# Shaping a minibinder for an NFACT RNA-binding domain protein

The target is the NFACT RNA-binding domain-containing protein from Klosneuvirinae.

Target sequence: MVKEDDSYPNNKIKIGENKEENDTLVKSAKDTDIWFHLSNLPSCHVILECDKKNEATKDMIRYCAQLVKQNTKYKNFSKLKVTYTEIRNVRRTSTVGMVILKGKTNDIVI

Starting binder: GGEQEEREAREMRMHIRAVSVAVENLGDRRLKRMMRRVARTGSKRLFRRALREFMRVLEERGEDSAVMRAMKEVVREALAFLDALQ

The predicted pose of the binder on its target:
């Protein structure tokens, strides 16, 4: 079951707990939603739901990156890089749970 | 064959990245240099040497913290991977 986080009432956060849930999240997300994943390491996918009325804030981005980190075996490292980008820049592959990124991406260190 | 070799190469690159992240968190300049050489060459021998040195550094610190245990785990997983290739 996909986890949901209600910390931001106008911007729902969804967390995939396995490769099938990760794939479902990307498949069902809007182009304006923001996708989060560890940079170059295995991790869950986190989606921040966004639209023109409810844009992401810096606080929301940092919070979602922390959620990614907390769901990894690297959670106790002092610095961990997380990639985030709009779903329009994320392409699903034939391998369930695996994506490729096309276009602009961003990194945040937490 | 060819597919097996590619899977091993991808898994090796993943372990090199994970160990490099752990080295960055430790902040040791010598280990950083060793890991840059490993990444550049893809050498299993150099990787094993770097992993042994990393474990020695962690053990010399003697600290038993969550971050140190996580670093040791990353090193042990990489060593196990290299051992399985033999």
């Amino acid at each position: 079951m996909v986890k949901e986080d209600d910390s931001y009432p106008n911007n729902k956060i969804k967390i995939g707990e396995n490769k099938e849930e990760n794939d479902t999240l990307v498949k069902s997300a809007k182009d304006t939603d923001i996708w989060f994943h560890l940079s170059n390491l295995p991790s869950c996918h986190v989606i921040l739901e966004c639209d023109k009325k409810n844009e992401a804030t810096k606080d929301m981005i940092r919070y979602c990156a922390q959620l990614v980190k907390q769901n990894t075996k690297y959670k106790n490292f002092s610095k961990l890089k997380v990639t985030y980008t709009e779903i329009r820049n994320v392409r699903r592959t034939s391998t369930v749970g695996m994506v490729i990124l096309k276009g602009k991406t961003n990194d945040i260190v937490i | 064959g060819g597919e097996q070799e590619e899977r091993e190469a991808r898994e090796m690159r993943m372990h090199i990245r994970a160990v490099s992240v752990a080295v960055e968190n430790l902040g040791d300049r010598r280990l950083k240099r060793m890991m840059r050489r490993v990444a550049r060459t893809g050498s299993k021998r150099l990787f094993r040497r770097a992993l042994r040195e990393f474990m020695r550094v962690l053990e010399e610190r003697g600290e038993d913290s969550a971050v140190m245990r996580a670093m040791k785990e990353v090193v042990r997983e990489a060593l196990a991977f290299l051992d399985a290739l033999q």

All structures and outcomes here are computed, with each effect coming from a comparison of predicted interfaces rather than a measurement.

## Helix 1 and its neighbours

Problem: Binder R17 rests on target N40 and binder V21 on target F77, while binder loop residue D28 makes no lasting contact. Would R17T, V21I and D28F be a predicted step backward?

Solution: No, a large step forward, and this mutant becomes the working design. T17 touches target L41 as well as N40, and I21 reaches target L80 as well as F77. Both probably extend the nonpolar packing, though neither is tested alone. F28 stays clear of the target.

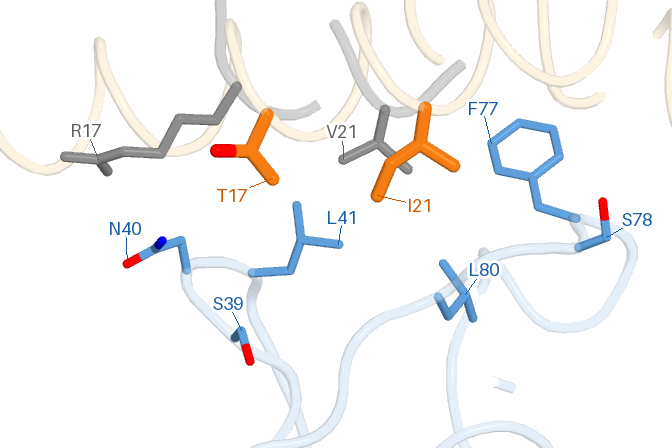
V21I and R17T near target N40, L41, F77 and L80, with old side chains gray, new ones orange and target residues blue. Only one of the repeated predictions is pictured each time, with dashes for its possible hydrogen bonds; only those that persist from model to model count as bonds in the text.

Problem: Binder A18 lies against target Y74, and binder I21 against target F77 and L80. Binder N25 touches target F77 and hydrogen-bonds to target S78, including its backbone. What is the expected affinity change for A18L, I21P and N25I?

Solution: A large decrease, with no reliable placement of the binder. Proline probably distorts helix 1, and an isoleucine side chain cannot supply the hydrogen bonds of N25.

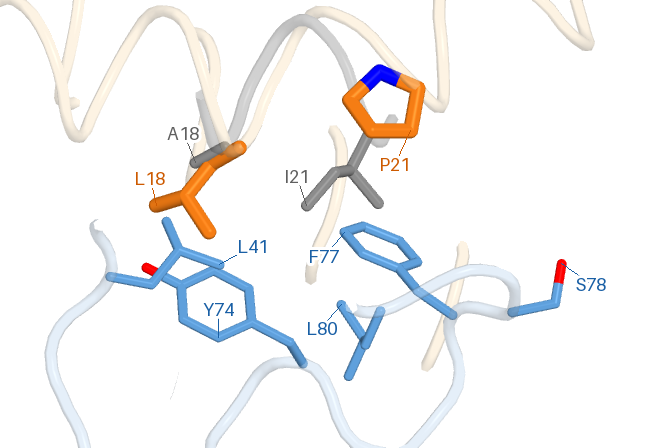
A18L and I21P, overlaid on the working design's pose, near target Y74, F77 and L80.

Problem: Binder T17 touches target N40 and L41, binder N25 bonds to target S78, and binder E77 forms a salt bridge with target K73. Might the T17S, N25M and E77Q mutant be expected to bind more poorly?

Solution: Yes, far poorer binding is expected, and the docking is uncertain. Each edit removes something plausibly useful: a methyl group, a hydrogen-bonding amide and a negative charge.

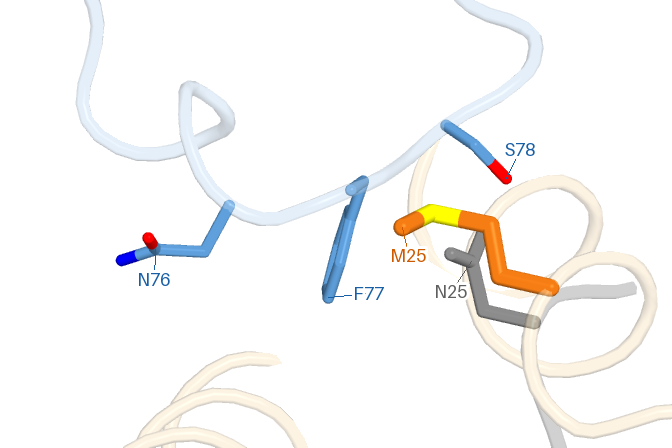
N25M, overlaid on the working design's pose, beside target N76, F77 and S78.

Problem: Binder T17 sits on target N40 and L41, while binder E24 and A66 only graze target K79 and N76, respectively. Is complex formation predicted to be favoured or disfavoured by T17S, E24A and A66G?

Solution: Strongly disfavoured, and no dependable complex emerges. The few contacts at stake hardly explain this. Serine may pack less well than threonine, and glycine may loosen helix 4.

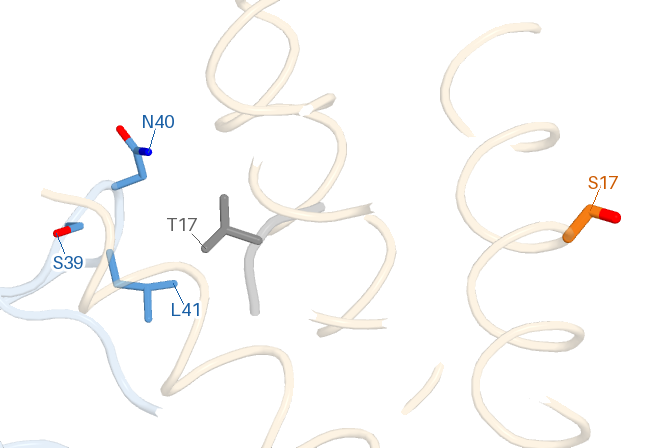
T17S, overlaid on the working design's pose, beside target S39, N40 and L41.

## Helix 4 and the target loop from K73 to F77

Problem: Binder V67, A70 and M71 all lean on target F77. Will the modelled target be bound less tightly after V67T, A70L and M71A?

Solution: No, more tightly, and this mutant becomes the working design. T67 keeps the contact with target F77 and adds a hydrogen bond to the backbone of target N76. L70 spans target K73, Y74 and F77, while A71 only brushes the F77 ring. The added bond and broader nonpolar cover seem to outweigh the lost methionine.

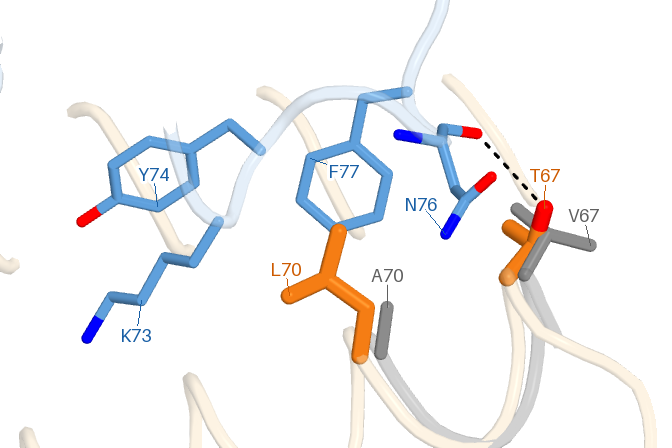
A70L and V67T beside target K73, Y74, N76 and F77.

Problem: Binder R13 skims target N40, binder L70 covers target K73, Y74 and F77, and binder E73 pairs with target K73. Would R13T, L70E and E73K be a predicted step backward?

Solution: Yes, binding worsens sharply in the model, which cannot place the binder with confidence. Likely causes are a carboxylate pushed against aromatic rings and a lysine facing the target's own lysine.

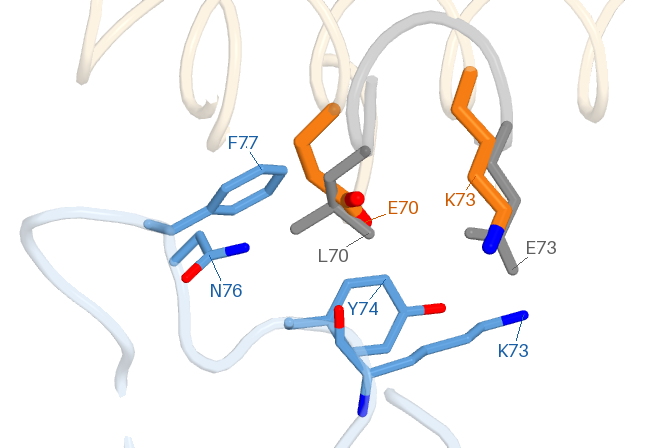
Binder edits L70E and E73K near target K73, Y74 and F77.

## The target surface around L41 and M98

Problem: Binder R10 lies on target M98, binder T17 on target N40 and L41, and binder I21 on target F77 and L80. What is the expected affinity change for R10F, T17E and I21N?

Solution: A large decrease. F10 loses target M98, and N21 keeps target F77 but loses L80. E17 retains both target neighbours. Charged and polar groups probably suit the patch formed by target L41, F77 and L80 poorly.

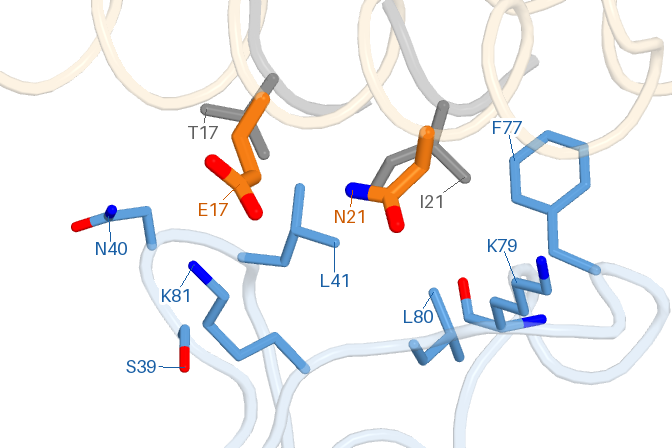
I21N and T17E near target N40, L41, F77 and L80.

Problem: Binder R10 touches target M98, binder I21 meets target F77 and L80, and binder E24 now forms a salt bridge with target K79. Might the R10M, I21M and E24L mutant be expected to bind more poorly?

Solution: Yes, poorer binding is expected. M10 and L24 make no lasting contact, though M21 keeps both partners. Binder M14 gains target N40, but binder T67 loses its hydrogen bond to target N76. That distant loss suggests the binder sits a little differently.

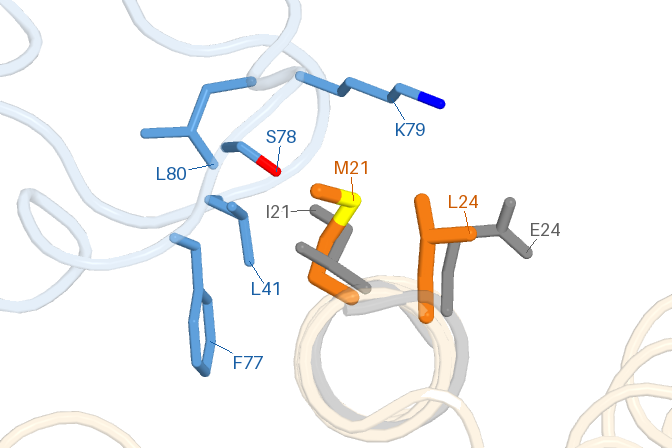
I21M and E24L near target F77, K79 and L80.

Problem: Binder M14 rests on target P42 and binder A22 on target F77, while binder E73 pairs with target K73. Is complex formation predicted to be favoured or disfavoured by M14R, A22I and E73R?

Solution: Strongly disfavoured. R14 and I22 keep the same partners, but R73 gives up the salt bridge, and the bond from binder T67 to target N76 disappears. Charge reversal, or crowding of target F77 by isoleucine, could be responsible.

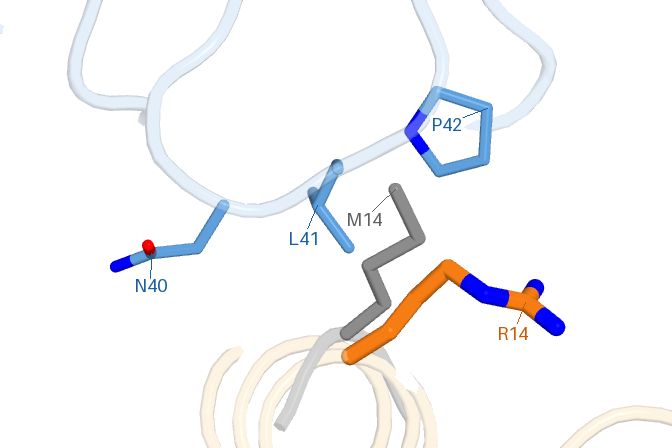
M14R beside target N40, L41 and P42.

Problem: Binder R10 contacts target M98, binder A18 contacts target Y74, and binder E77 pairs with target K73. Will the modelled target be bound less tightly after R10Y, A18L and E77Y?

Solution: Yes, much less tightly. Y10 only grazes target L41 and P42, and Y77 loses the salt bridge. L18 adds target L41, and binder E24 and N25 pack against target K79 and S78, respectively. However, binder T67 loses its hydrogen bond and binder L70 leaves target K73. The bulkier residue 18 may lever helix 4 away.

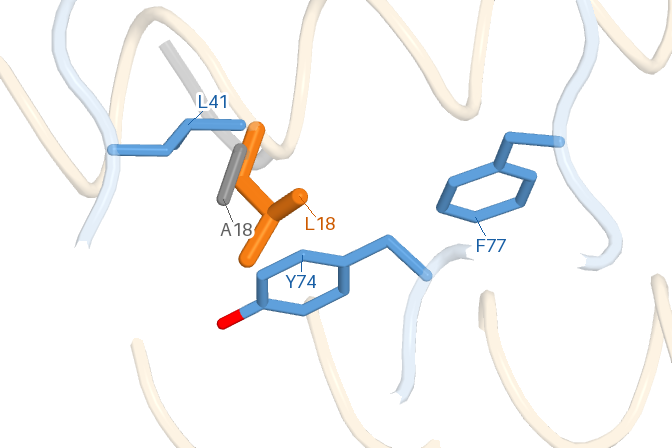
A18L beside target L41, Y74 and F77.

## Both helices around target Y74 and F77

Problem: Binder R10 meets target M98, binder A22 meets target F77, and binder L70 covers target K73, Y74 and F77. Would R10Q, A22L and L70F be a predicted step backward?

Solution: Yes, modelled binding worsens. Q10 hardly reaches target M98, while L22 and F70 keep the same partners. The hydrogen bond of binder T67 and the salt bridge of binder E77 both vanish, perhaps because extra bulk holds these polar pairs apart.

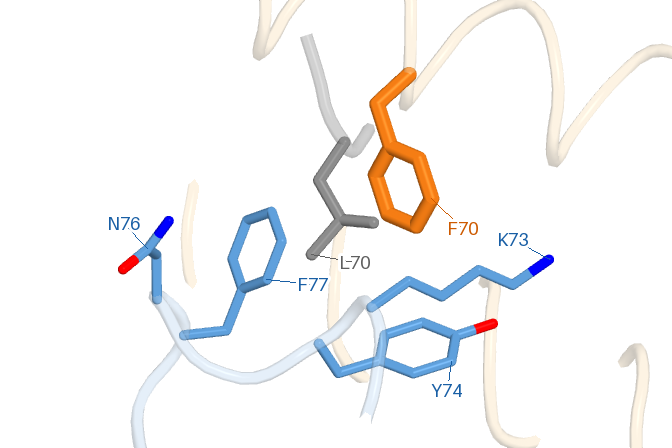
L70F beside target K73, Y74, N76 and F77.

Problem: Binder A22, N25 and L70 all touch target F77, and N25 also bonds to target S78. What is the expected affinity change for A22E, N25L and L70F?

Solution: A large decrease, with no trustworthy binding mode. Glutamate probably sits badly against the aromatic ring, and leucine cannot replace the hydrogen bonds of N25.

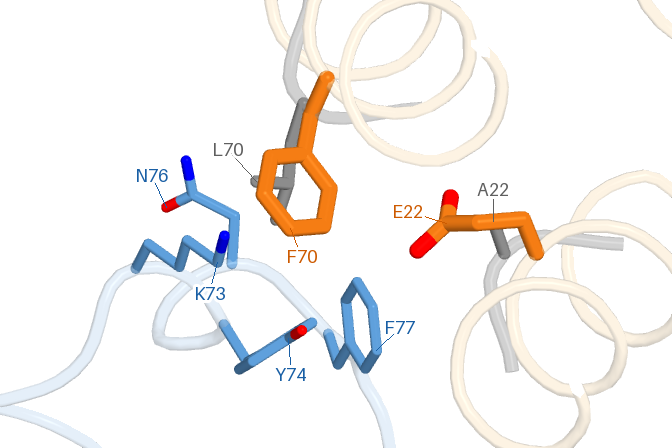
L70F and A22E near target Y74, N76 and F77.

Problem: Binder R10 lies on target M98 and binder T17 on target N40 and L41, while binder V19 has no regular target partner. Might the R10F, T17V and V19A mutant be expected to bind more poorly?

Solution: Yes, poorer binding is expected. V17 keeps threonine's contacts and A19 stays off the target. The visible loss is again between binder position 10 and target M98, although the missing hydroxyl at 17 or altered packing within the binder could contribute.

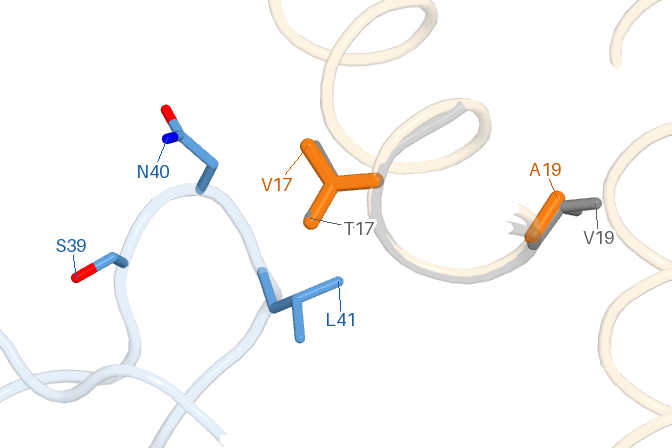
T17V and V19A, shown with target S39, N40 and L41.

Problem: Binder I21 nestles against target F77 and L80, binder T67 touches target F77 and bonds to N76, and binder E77 pairs with target K73. Is complex formation predicted to be favoured or disfavoured by I21F, T67E and E77K?

Solution: Strongly disfavoured, leaving the binder's position unresolved. Phenylalanine may be too large, glutamate lacks threonine's hydrogen-bond donor, and lysine would repel target K73.

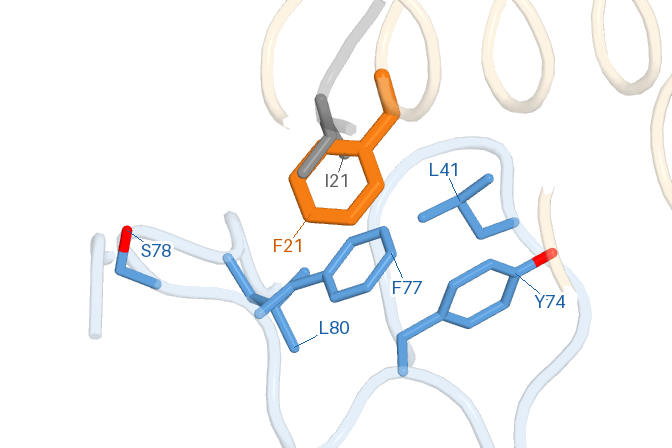
I21F near target L41, Y74, F77 and L80.

Problem: Binder R10 touches target M98, binder A18 touches target Y74, and binder L70 spans target K73, Y74 and F77. Will the modelled target be bound less tightly after R10M, A18K and L70V?

Solution: Yes, much less tightly, and no convincing complex forms. Lysine may not fit where alanine meets target Y74, and valine probably lacks leucine's reach.

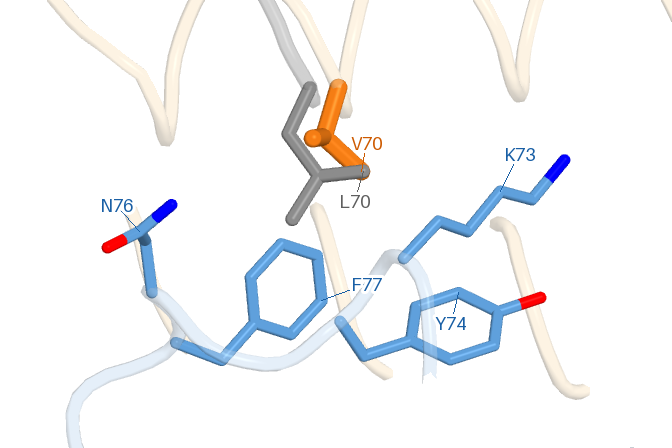
L70V beside target K73, Y74 and F77.

## The target loops at P42 and N76

Problem: Binder M14 rests on target P42, binder E24 pairs with target K79, and binder A66 rests on target N76. Would M14Q, E24D and A66P be a predicted step backward?

Solution: No, a step forward, and this mutant becomes the working design. Q14 spreads across target N40, L41 and P42, and its amide may suit this partly polar loop. P66 stays on target N76 and could stiffen the start of helix 4. D24 loses the salt bridge, which therefore appears dispensable.

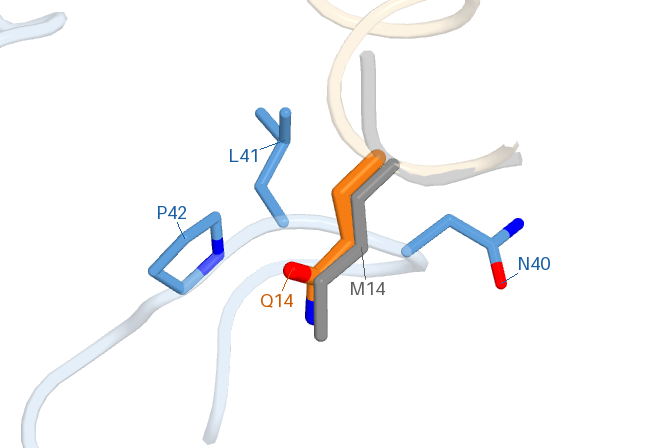
M14Q beside target N40, L41 and P42.

Problem: Binder A22 touches target F77, binder L70 now covers target K73, Y74, N76 and F77, and binder E73 just brushes target K73. What is the expected affinity change for A22S, L70K and E73R?

Solution: A large decrease, with the binder's placement in doubt. Two new positive charges near target K73 are probably unwelcome, and serine makes the surface facing target F77 more polar.

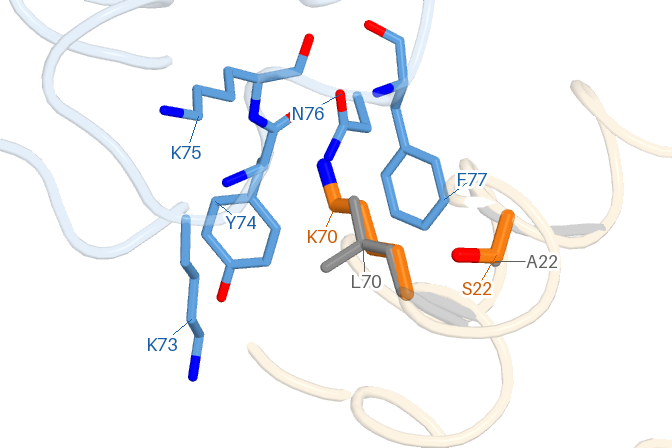
L70K and A22S, overlaid on the working design's pose, near target K73, Y74 and F77.

Problem: Binder P66 sits on target N76, binder L70 covers target K73, Y74, N76 and F77, and binder E77 pairs with target K73. Might the P66A, L70A and E77L mutant be expected to bind more poorly?

Solution: Yes, poorer binding is expected. A66 still meets target N76, but A70 retains only target F77, and L77 scarcely touches target K73. Reduced packing and the missing salt bridge probably both contribute.

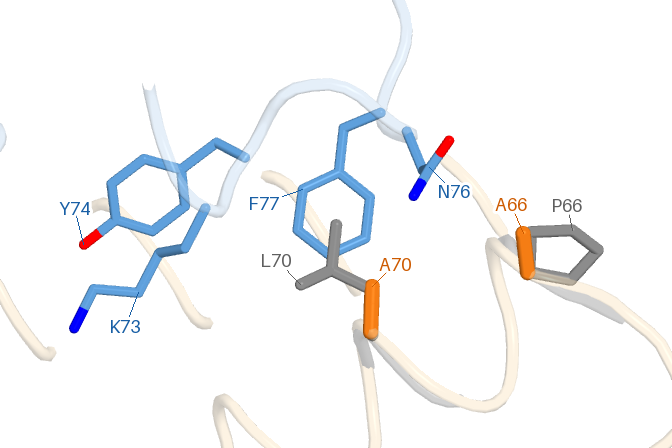
L70A and P66A near target K73, Y74, N76 and F77.

## What the target asks of a binder

The best design carries R17T, V21I, D28F, V67T, A70L, M71A, M14Q, E24D and A66P. It is predicted to bind far better than the starting binder, with a confidently modelled interface.

Final binder: GGEQEEREAREMRQHITAVSIAVDNLGFRRLKRMMRRVARTGSKRLFRRALREFMRVLEERGEDSPTMRLAKEVVREALAFLDALQ

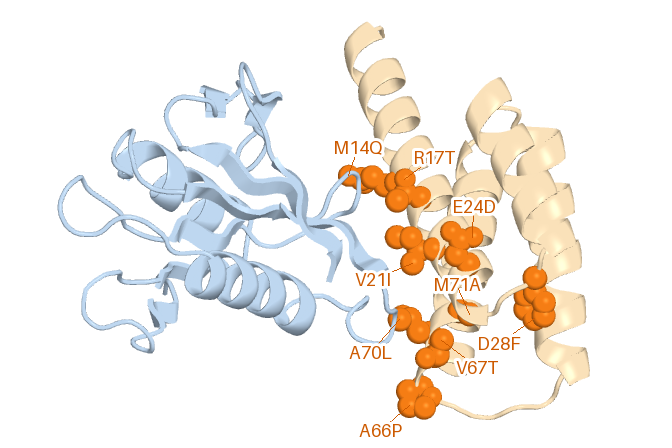
The whole final complex, with the target pale blue, the binder pale orange and side chains that differ from the start as orange spheres.

Because edits came in groups, each preference is an inference. The predictions favour enclosing target F77 between helices 1 and 4 with nonpolar side chains of the right size: binder I21 reaching target L80, binder L70 spanning target K73, Y74, N76 and F77, and binder V74 alongside. Binder positions 18 and 22, against target Y74 and F77, do best as alanine.

Around that core, the predictions favour binder N25 hydrogen-bonding to target S78, binder T67 bonding to the target N76 backbone, and binder E77 pairing with target K73. At the edges, they favour binder Q14 and T17 on the target loop from N40 to P42, binder R10 on target M98, and binder P66 on target N76.

They argue against charge or aromatic bulk in the core, proline in the middle of helix 1, positive residues facing target K73, and trading the hydrogen bonds of binder N25 for nonpolar packing.